Biochemist: An arginine in a loop of the target lies where both antibody chains meet it. What are the molecules?

The target is a resolvase/invertase-type recombinase catalytic domain from Pseudomonadota: MNGQRMGLRSGQHLEPNAERQLDSVTLDRTFTDKASGKDAKRPQLDALLSFVRSGDTVVVHSMDRLARNLDDLRHIVRSLTQRGVRIEFAKECLTFTG

The starting antibody Fv is: VH: EVQLQQSGAELVKPGASVKLSCTASGFTDNSYYIHWVKQRPEQGLEWIGRINIRYGVTKYDPKFQGKATITADTSSNAAYLQLSSLTSEDTAVYFCARDYHVMDYWGQGTLVTVSS VL: DIVLTQSPASLAVSLGQRATISCRASESFRLLRLDLLHWYQQKPGQPPKLLIYRASELHSGIPTRFSGSGSRTDFTLTINPVEADDVATYYCQQGGDYIDAFGGGTKLEIK

Structural biologist: That is Arg53. Numbering runs sequentially along each chain, and residues without a heavy-chain or light-chain label are the target's. Every structure and binding effect here is inferred by computation, not measured.

Biochemist: The first variant is heavy-chain p.Tyr33Leu + p.Arg54His + p.Tyr100Glu with light-chain p.Arg30Trp. What do the originals touch?

Structural biologist: In that order, the first packs against Phe51 and Arg53 and hydrogen-bonds to Asp56, the second salt-bridges Asp28, the third rests on Arg29, and the fourth makes a backbone hydrogen bond with Arg83. Predicted affinity decreases sharply. No reliable pose emerges, and no single change can be blamed.

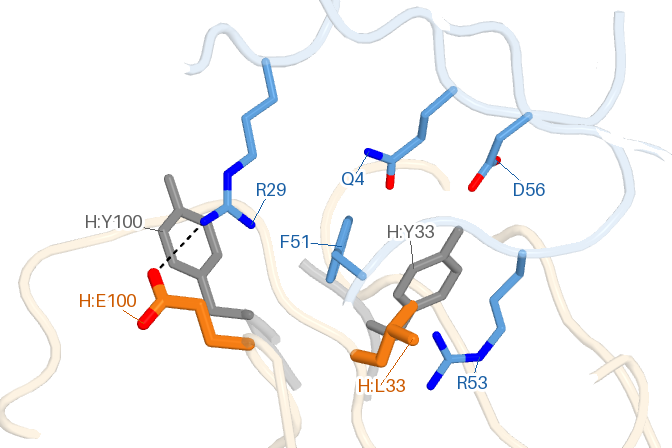
Heavy-chain p.Tyr33Leu + p.Tyr100Glu near Arg29, Phe51, Arg53 and Asp56, with old side chains gray, new ones orange and target residues blue. The close-ups each come from a single predicted structure, whose polar contacts are dashed; the text goes by what most predictions agree on, which may be fewer bonds.

Biochemist: And light-chain p.Arg30Gln + p.Arg54Thr + p.Gly96Ser?

Structural biologist: Light-chain Arg30 and Gly96 make backbone hydrogen bonds with Arg83 and Arg53, while light-chain Arg54 in CDR-L2 hydrogen-bonds to Ser50 and the Asp46 backbone. There is a large decrease in predicted affinity, and the docking becomes uncertain. Threonine may be too short to span that helix.

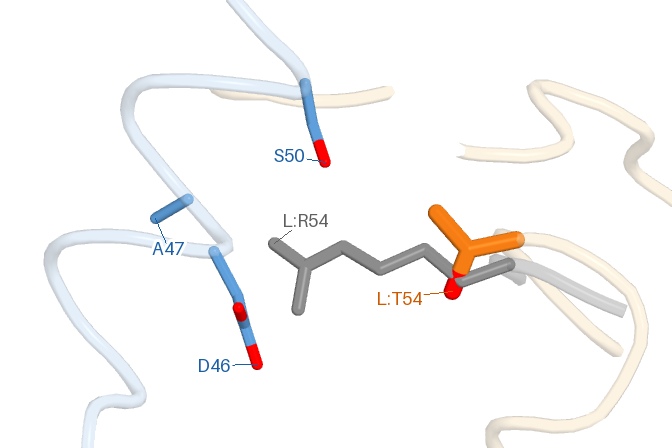
Light-chain p.Arg54Thr, overlaid on the earlier pose, near Asp46 and Ser50.

Biochemist: What about light-chain p.Leu32Arg alone?

Structural biologist: This CDR-L1 leucine lies against helical residues Leu49, His75, Ile76 and Ser79. Predicted affinity is essentially unchanged, so the starting design stays. Arginine keeps much of the packing and salt-bridges Asp46, but losses elsewhere, including the light-chain Arg30 bond to Arg83, may offset that.

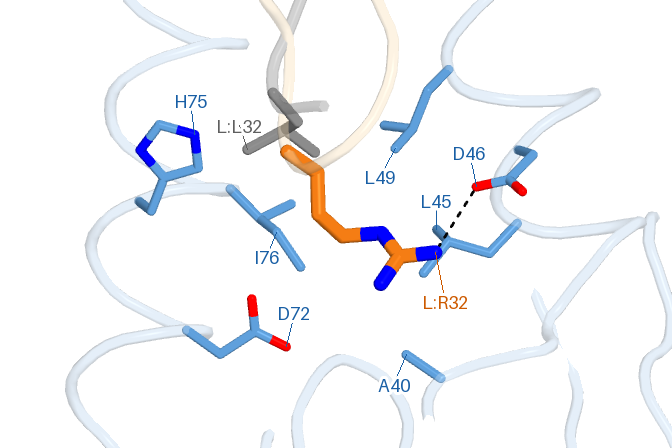
Light-chain p.Leu32Arg among Leu45, Asp46, Leu49 and Ile76.

Biochemist: And heavy-chain p.Ser31Asn?

Structural biologist: The CDR-H1 serine touches Arg29 and makes a backbone hydrogen bond with Gln4. Predicted affinity holds about level, and the change is not kept. Asparagine bonds to Gln4 and the Asp28 backbone, but heavy-chain Arg54 loses its salt bridge, apparently an even trade.

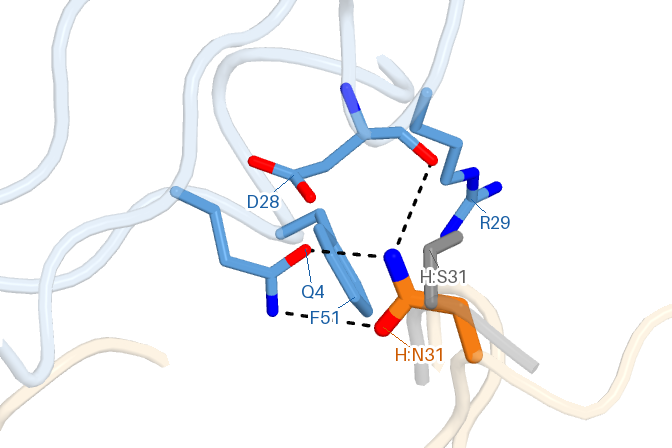
Heavy-chain p.Ser31Asn near Gln4, Asp28 and Phe51.

Biochemist: What does heavy-chain p.Tyr33Ile do?

Structural biologist: It replaces the CDR-H1 tyrosine that spans Phe51, Arg53 and Asp56. Predicted affinity decreases steeply. No dependable pose remains, perhaps because a short, branched, nonpolar side chain neither fills that space nor reaches Asp56.

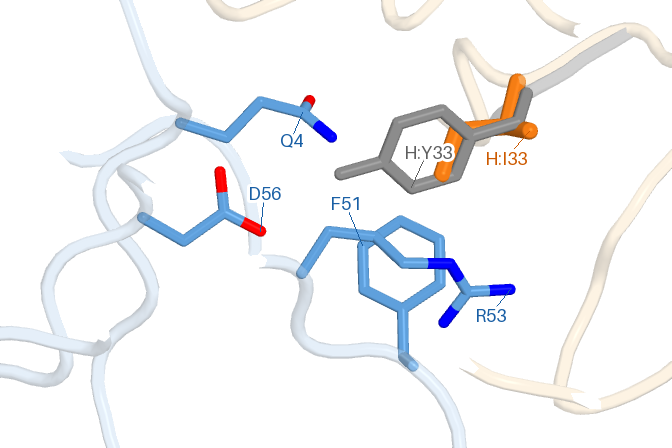
Heavy-chain p.Tyr33Ile, overlaid on the earlier pose, near Phe51, Arg53 and Asp56.

Biochemist: And heavy-chain p.Tyr33Ser + p.Tyr55Phe with light-chain p.Leu36Trp?

Structural biologist: Besides that same tyrosine, these replace heavy-chain Tyr55, which touches Gln4 and hydrogen-bonds to Asp28, and a leucine resting on Ser50. The decrease in predicted affinity is large. The complex cannot be placed reliably, and shortening heavy-chain residue 33 might alone account for it.

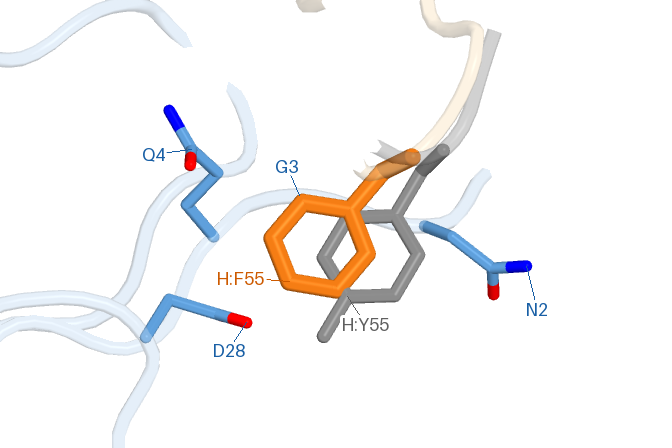
Heavy-chain p.Tyr55Phe, overlaid on the earlier pose, near Gln4 and Asp28.

Biochemist: What about heavy-chain p.Tyr55Arg?

Structural biologist: This is the CDR-H2 tyrosine against Gln4 and Asp28. Predicted affinity increases, making this the running best. Arginine keeps the Gln4 packing and turns the hydrogen bond to Asp28 into a salt bridge, so charge pairing is the likely reason. Heavy-chain His101 also picks up Ala47.

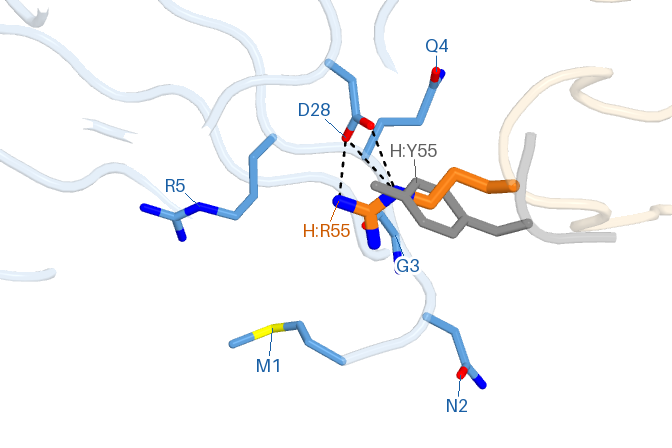
Heavy-chain p.Tyr55Arg beside Gln4 and Asp28.

Biochemist: Then light-chain p.Gly96Tyr?

Structural biologist: That CDR-L3 glycine makes a backbone hydrogen bond with Arg53. Against the running best, predicted affinity decreases. Tyrosine engages Arg83 instead, and light-chain Asp97 lets go of Arg53 and Ser54. Light-chain Tyr98 takes up Arg53, suggesting the bulky ring rearranges the loop at a net cost.

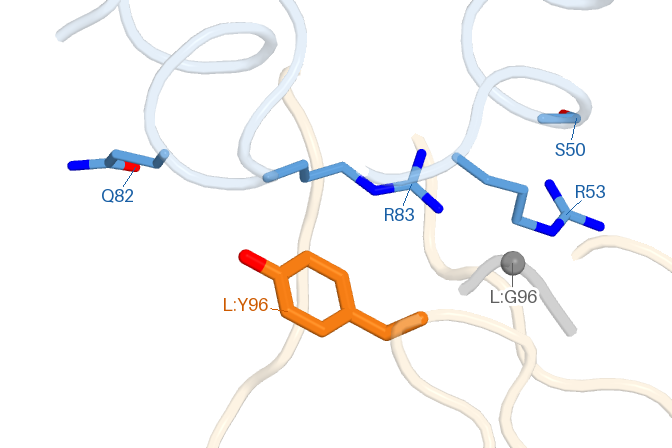
Light-chain p.Gly96Tyr near Arg53 and Arg83.

Biochemist: Next is heavy-chain p.Arg50Lys with light-chain p.Leu32Glu + p.Asp97Tyr.

Structural biologist: The arginine lies against Arg53 despite their like charges, the leucine covers the Leu49 and Ile76 patch, and the aspartate touches Arg53 and Ser54. Predicted affinity decreases greatly, leaving no trustworthy pose. Glutamate may suit a greasy patch beside Asp46 poorly, though it is not isolated here.

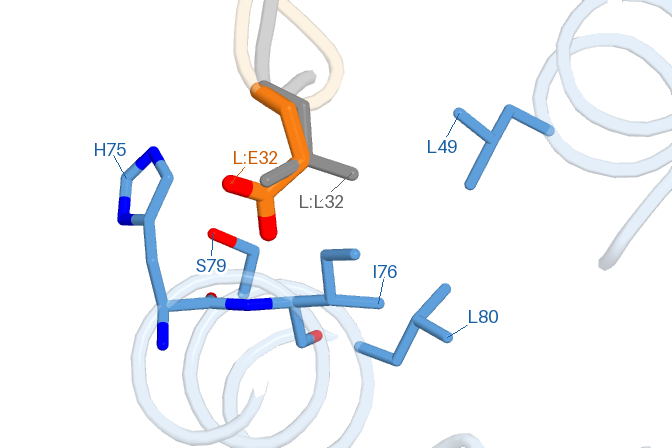
Light-chain p.Leu32Glu, overlaid on the earlier pose, near Leu49, His75 and Ile76.

Biochemist: And heavy-chain p.Ser31His + p.Tyr32Met + p.Tyr33Val + p.Asn52Leu?

Structural biologist: The serine touches Arg29, the first tyrosine grazes Phe51, the second packs against Phe51 and Arg53, and the asparagine hydrogen-bonds to Gln4. A steep decrease in predicted affinity follows. Histidine adds Asp28 contacts, but methionine makes no lasting contact, valine misses Arg53 and leucine cannot hydrogen-bond to Gln4. Those losses probably dominate.

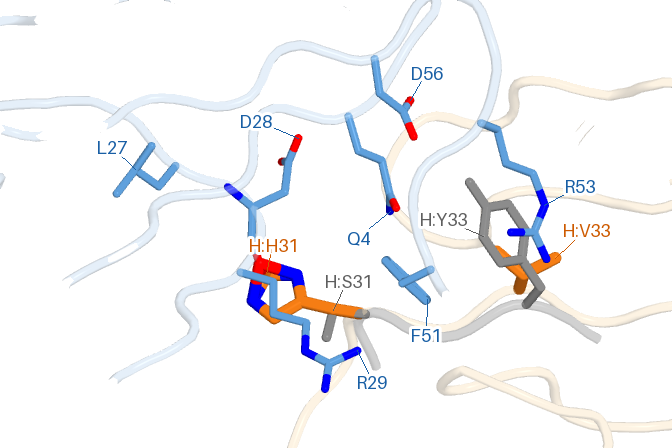
Heavy-chain p.Ser31His + p.Tyr33Val near Asp28, Arg29, Phe51 and Arg53.

Biochemist: What about heavy-chain p.Tyr33Leu + p.Tyr100Asp with light-chain p.Arg30Thr + p.Leu31Val?

Structural biologist: The tyrosines cover Phe51, Arg53 and Arg29, the arginine bonds to Arg83, and the leucine touches Leu49, Ser79 and Arg83. Predicted affinity decreases. The new leucine keeps Phe51 and Arg53, but aspartate holds Arg29 only by a backbone bond, threonine disengages and valine misses Ser79. Thinner packing is a plausible cause.

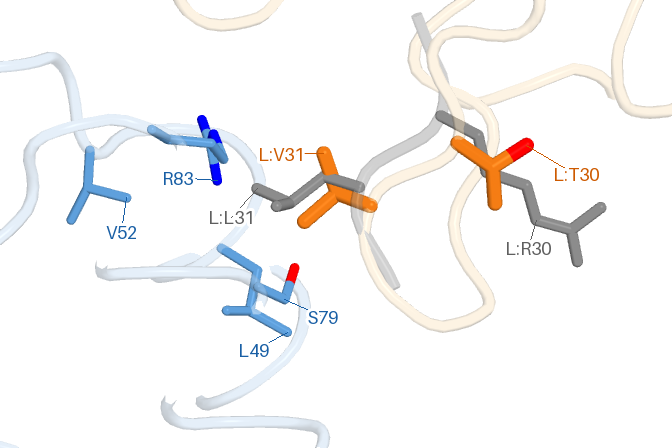
Light-chain p.Arg30Thr + p.Leu31Val near Leu49, Ser79 and Arg83.

Biochemist: And heavy-chain p.Tyr32Asp with light-chain p.Leu34Arg + p.Arg54Tyr?

Structural biologist: The tyrosine brushes Phe51, the leucine lies on Asp46 and Leu49, and the arginine touches Asp46 and hydrogen-bonds to Ser50. Predicted affinity decreases markedly. The new aspartate and arginine salt-bridge Arg29 and Asp46, but these apparently cannot repay losing the leucine's Leu49 packing, the Ser50 bond and backbone bonds with Arg29 and Arg83.

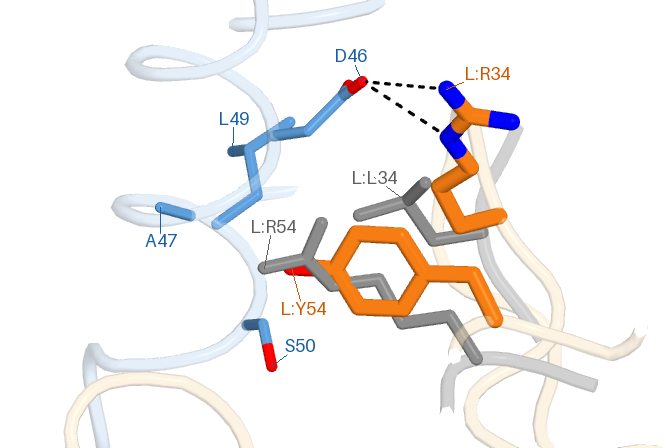
Light-chain p.Leu34Arg + p.Arg54Tyr near Asp46, Leu49 and Ser50.

Biochemist: What about heavy-chain p.Arg50Glu + p.Asn52Ser + p.Val57Asn?

Structural biologist: These CDR-H2 residues contact Arg53, Gln4 and Asn2, respectively. Predicted affinity increases, and all three changes enter the running best. Glutamate salt-bridges Arg53, while serine and asparagine only skim their partners. Replacing repulsion with attraction is a plausible explanation, but no variant separates it from the other two changes.

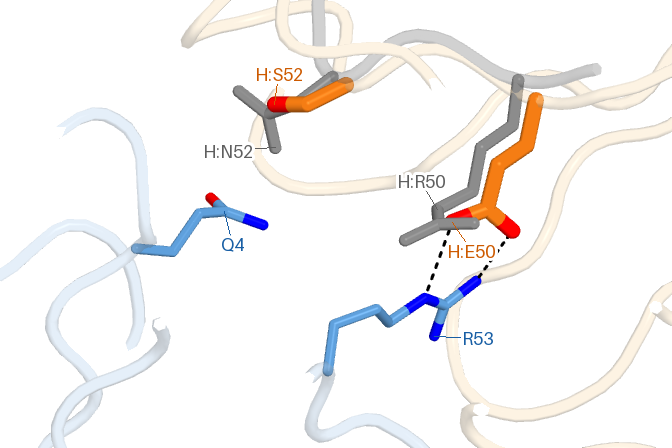
Heavy-chain p.Arg50Glu + p.Asn52Ser beside Gln4 and Arg53.

Biochemist: Then heavy-chain p.Tyr33Lys + p.Glu50Arg with light-chain p.Leu32Arg + p.Gly95Thr?

Structural biologist: The tyrosine packs against Phe51 and Arg53, the glutamate pairs with Arg53, the leucine covers Leu49 and Ile76, and the glycine has no stable contact. There is an increase in predicted affinity, so this becomes the running best.

Lysine keeps the tyrosine's packing, hydrogen-bonds to Gln4 and the Phe51 backbone, and salt-bridges Asp56. Light-chain Arg32 pairs with Asp46, threonine grazes Arg53, and heavy-chain Arg50 brings back the like-charge contact. Lysine's reach and charge may matter most, since the light-chain arginine was neutral alone, but the credit belongs to the set.

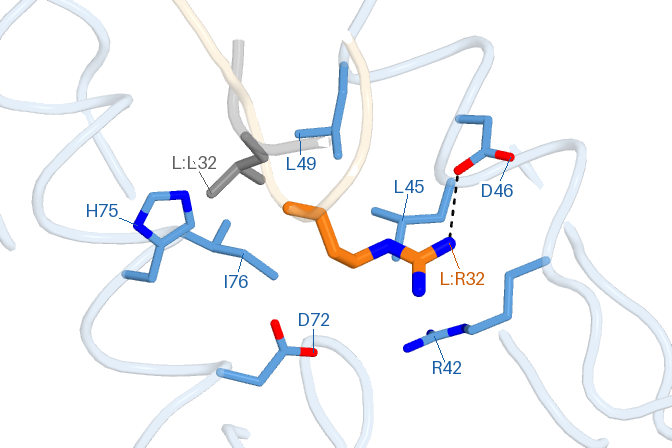
Light-chain p.Leu32Arg among Leu45, Asp46, Leu49 and Ile76.

Biochemist: And heavy-chain p.Tyr32Leu + p.Lys33Arg with light-chain p.Leu34Lys?

Structural biologist: The tyrosine skims Gln4 and Phe51, the lysine makes the network just described, and the leucine rests on Asp46 and Leu49. Predicted affinity decreases heavily, with no credible pose. Arginine's broader tip may not fit, or light-chain position 34 may need to stay hydrophobic.

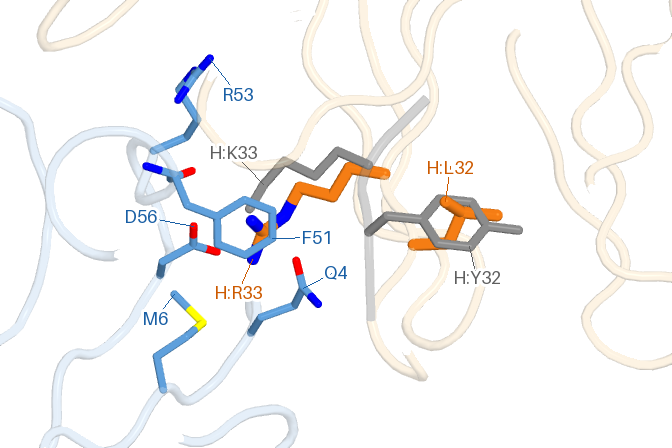
Heavy-chain p.Tyr32Leu + p.Lys33Arg, overlaid on the earlier pose, near Gln4, Phe51 and Asp56.

Biochemist: What about heavy-chain p.Ser31Arg + p.Arg50Phe + p.Arg55Leu with light-chain p.Leu31Gln?

Structural biologist: The serine contacts Gln4 and Arg29, the arginines meet Arg53 and Asp28, and the leucine packs against Leu49, Ser79 and Leu80. A large decrease in predicted affinity results, and the binding mode is unresolved. Losing an Asp28 salt bridge and making a hydrophobic contact polar could both contribute.

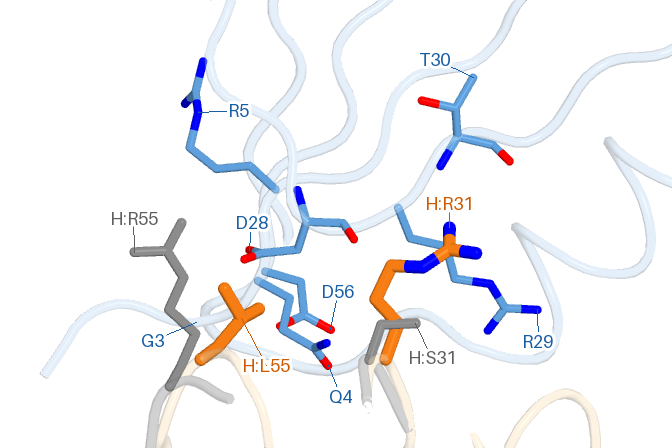
Heavy-chain p.Ser31Arg + p.Arg55Leu, overlaid on the earlier pose, near Gln4, Asp28 and Arg29.

Biochemist: And heavy-chain p.Asp99Lys with light-chain p.Arg54Thr + p.Asp100Gly?

Structural biologist: Both aspartates, in CDR-H3 and CDR-L3, salt-bridge Arg53, and the arginine holds Asp46 and Ser50. Predicted affinity decreases drastically. No convincing pose survives, plausibly because Arg53 loses both acidic partners and faces another positive charge, though the threonine may also contribute.

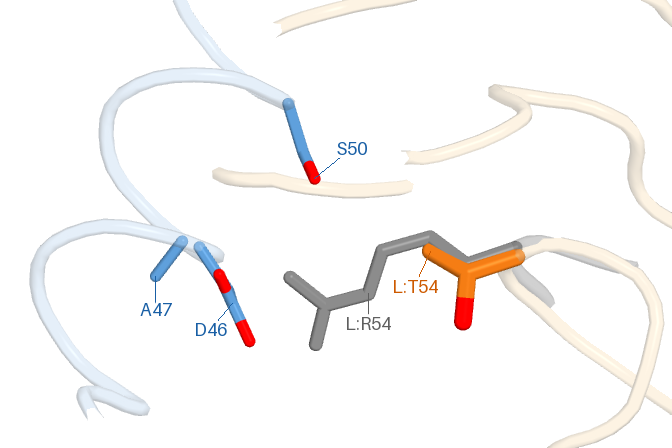
Light-chain p.Arg54Thr, overlaid on the earlier pose, near Asp46 and Ser50.

Biochemist: What does heavy-chain p.Arg50Lys do alone?

Structural biologist: The arginine packs against Arg53, positive charge beside positive charge. With lysine, predicted affinity decreases. It still packs there, and the contacts do not explain the loss.

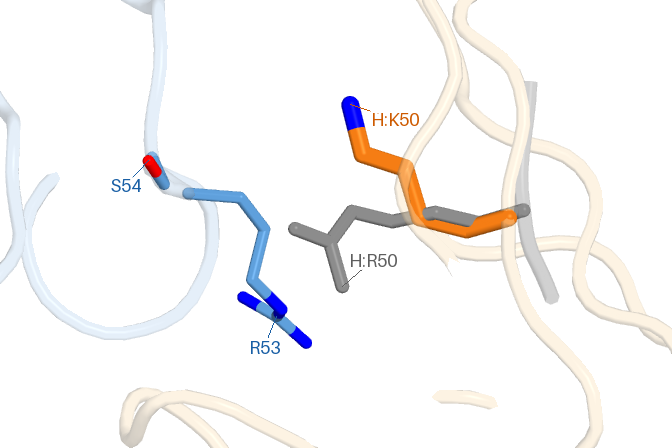
Heavy-chain p.Arg50Lys beside Arg53 and Ser54.

Biochemist: Which design is best overall?

Structural biologist: The one carrying heavy-chain p.Tyr33Lys + p.Asn52Ser + p.Tyr55Arg + p.Val57Asn and light-chain p.Leu32Arg + p.Gly95Thr. Its predicted affinity is far above the starting design's, and its interface is modelled with confidence.

Its sequence is: VH: EVQLQQSGAELVKPGASVKLSCTASGFTDNSYKIHWVKQRPEQGLEWIGRISIRRGNTKYDPKFQGKATITADTSSNAAYLQLSSLTSEDTAVYFCARDYHVMDYWGQGTLVTVSS VL: DIVLTQSPASLAVSLGQRATISCRASESFRLRRLDLLHWYQQKPGQPPKLLIYRASELHSGIPTRFSGSGSRTDFTLTINPVEADDVATYYCQQTGDYIDAFGGGTKLEIK

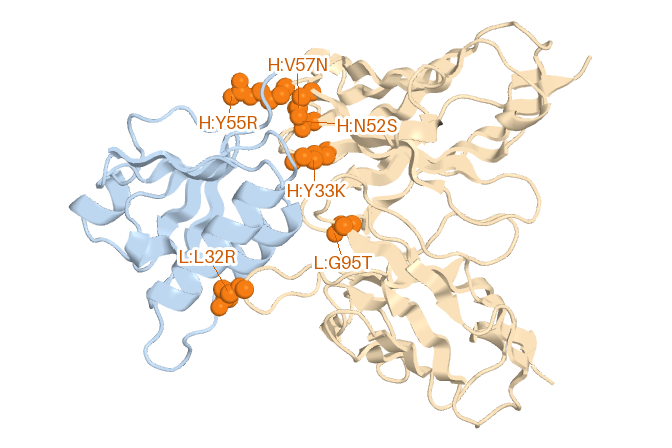
The final complex, with the target pale blue, the binder pale orange and side chains that differ from the start as orange spheres.

Biochemist: So what does this target want from a binder?

Structural biologist: The predictions favor long, positive side chains reaching its aspartates: heavy-chain Arg54 and Arg55 at Asp28, heavy-chain Lys33 at Asp56, and light-chain Arg54 at Asp46 and Ser50. Only heavy-chain Arg55 shows a gain in isolation. Arg53 is best flanked by acids, heavy-chain Asp99 and light-chain Asp100, while heavy-chain position 50 accommodates arginine or glutamate and does less well with lysine.

They also favor keeping heavy-chain Tyr100 on Arg29 and light-chain Leu31 and Leu34 on the helical patch around Leu49, where light-chain position 32 accepts leucine or arginine. They disfavor short side chains at heavy-chain position 33, a bulky ring at light-chain position 96, and new salt bridges bought at the cost of existing packing and hydrogen bonds.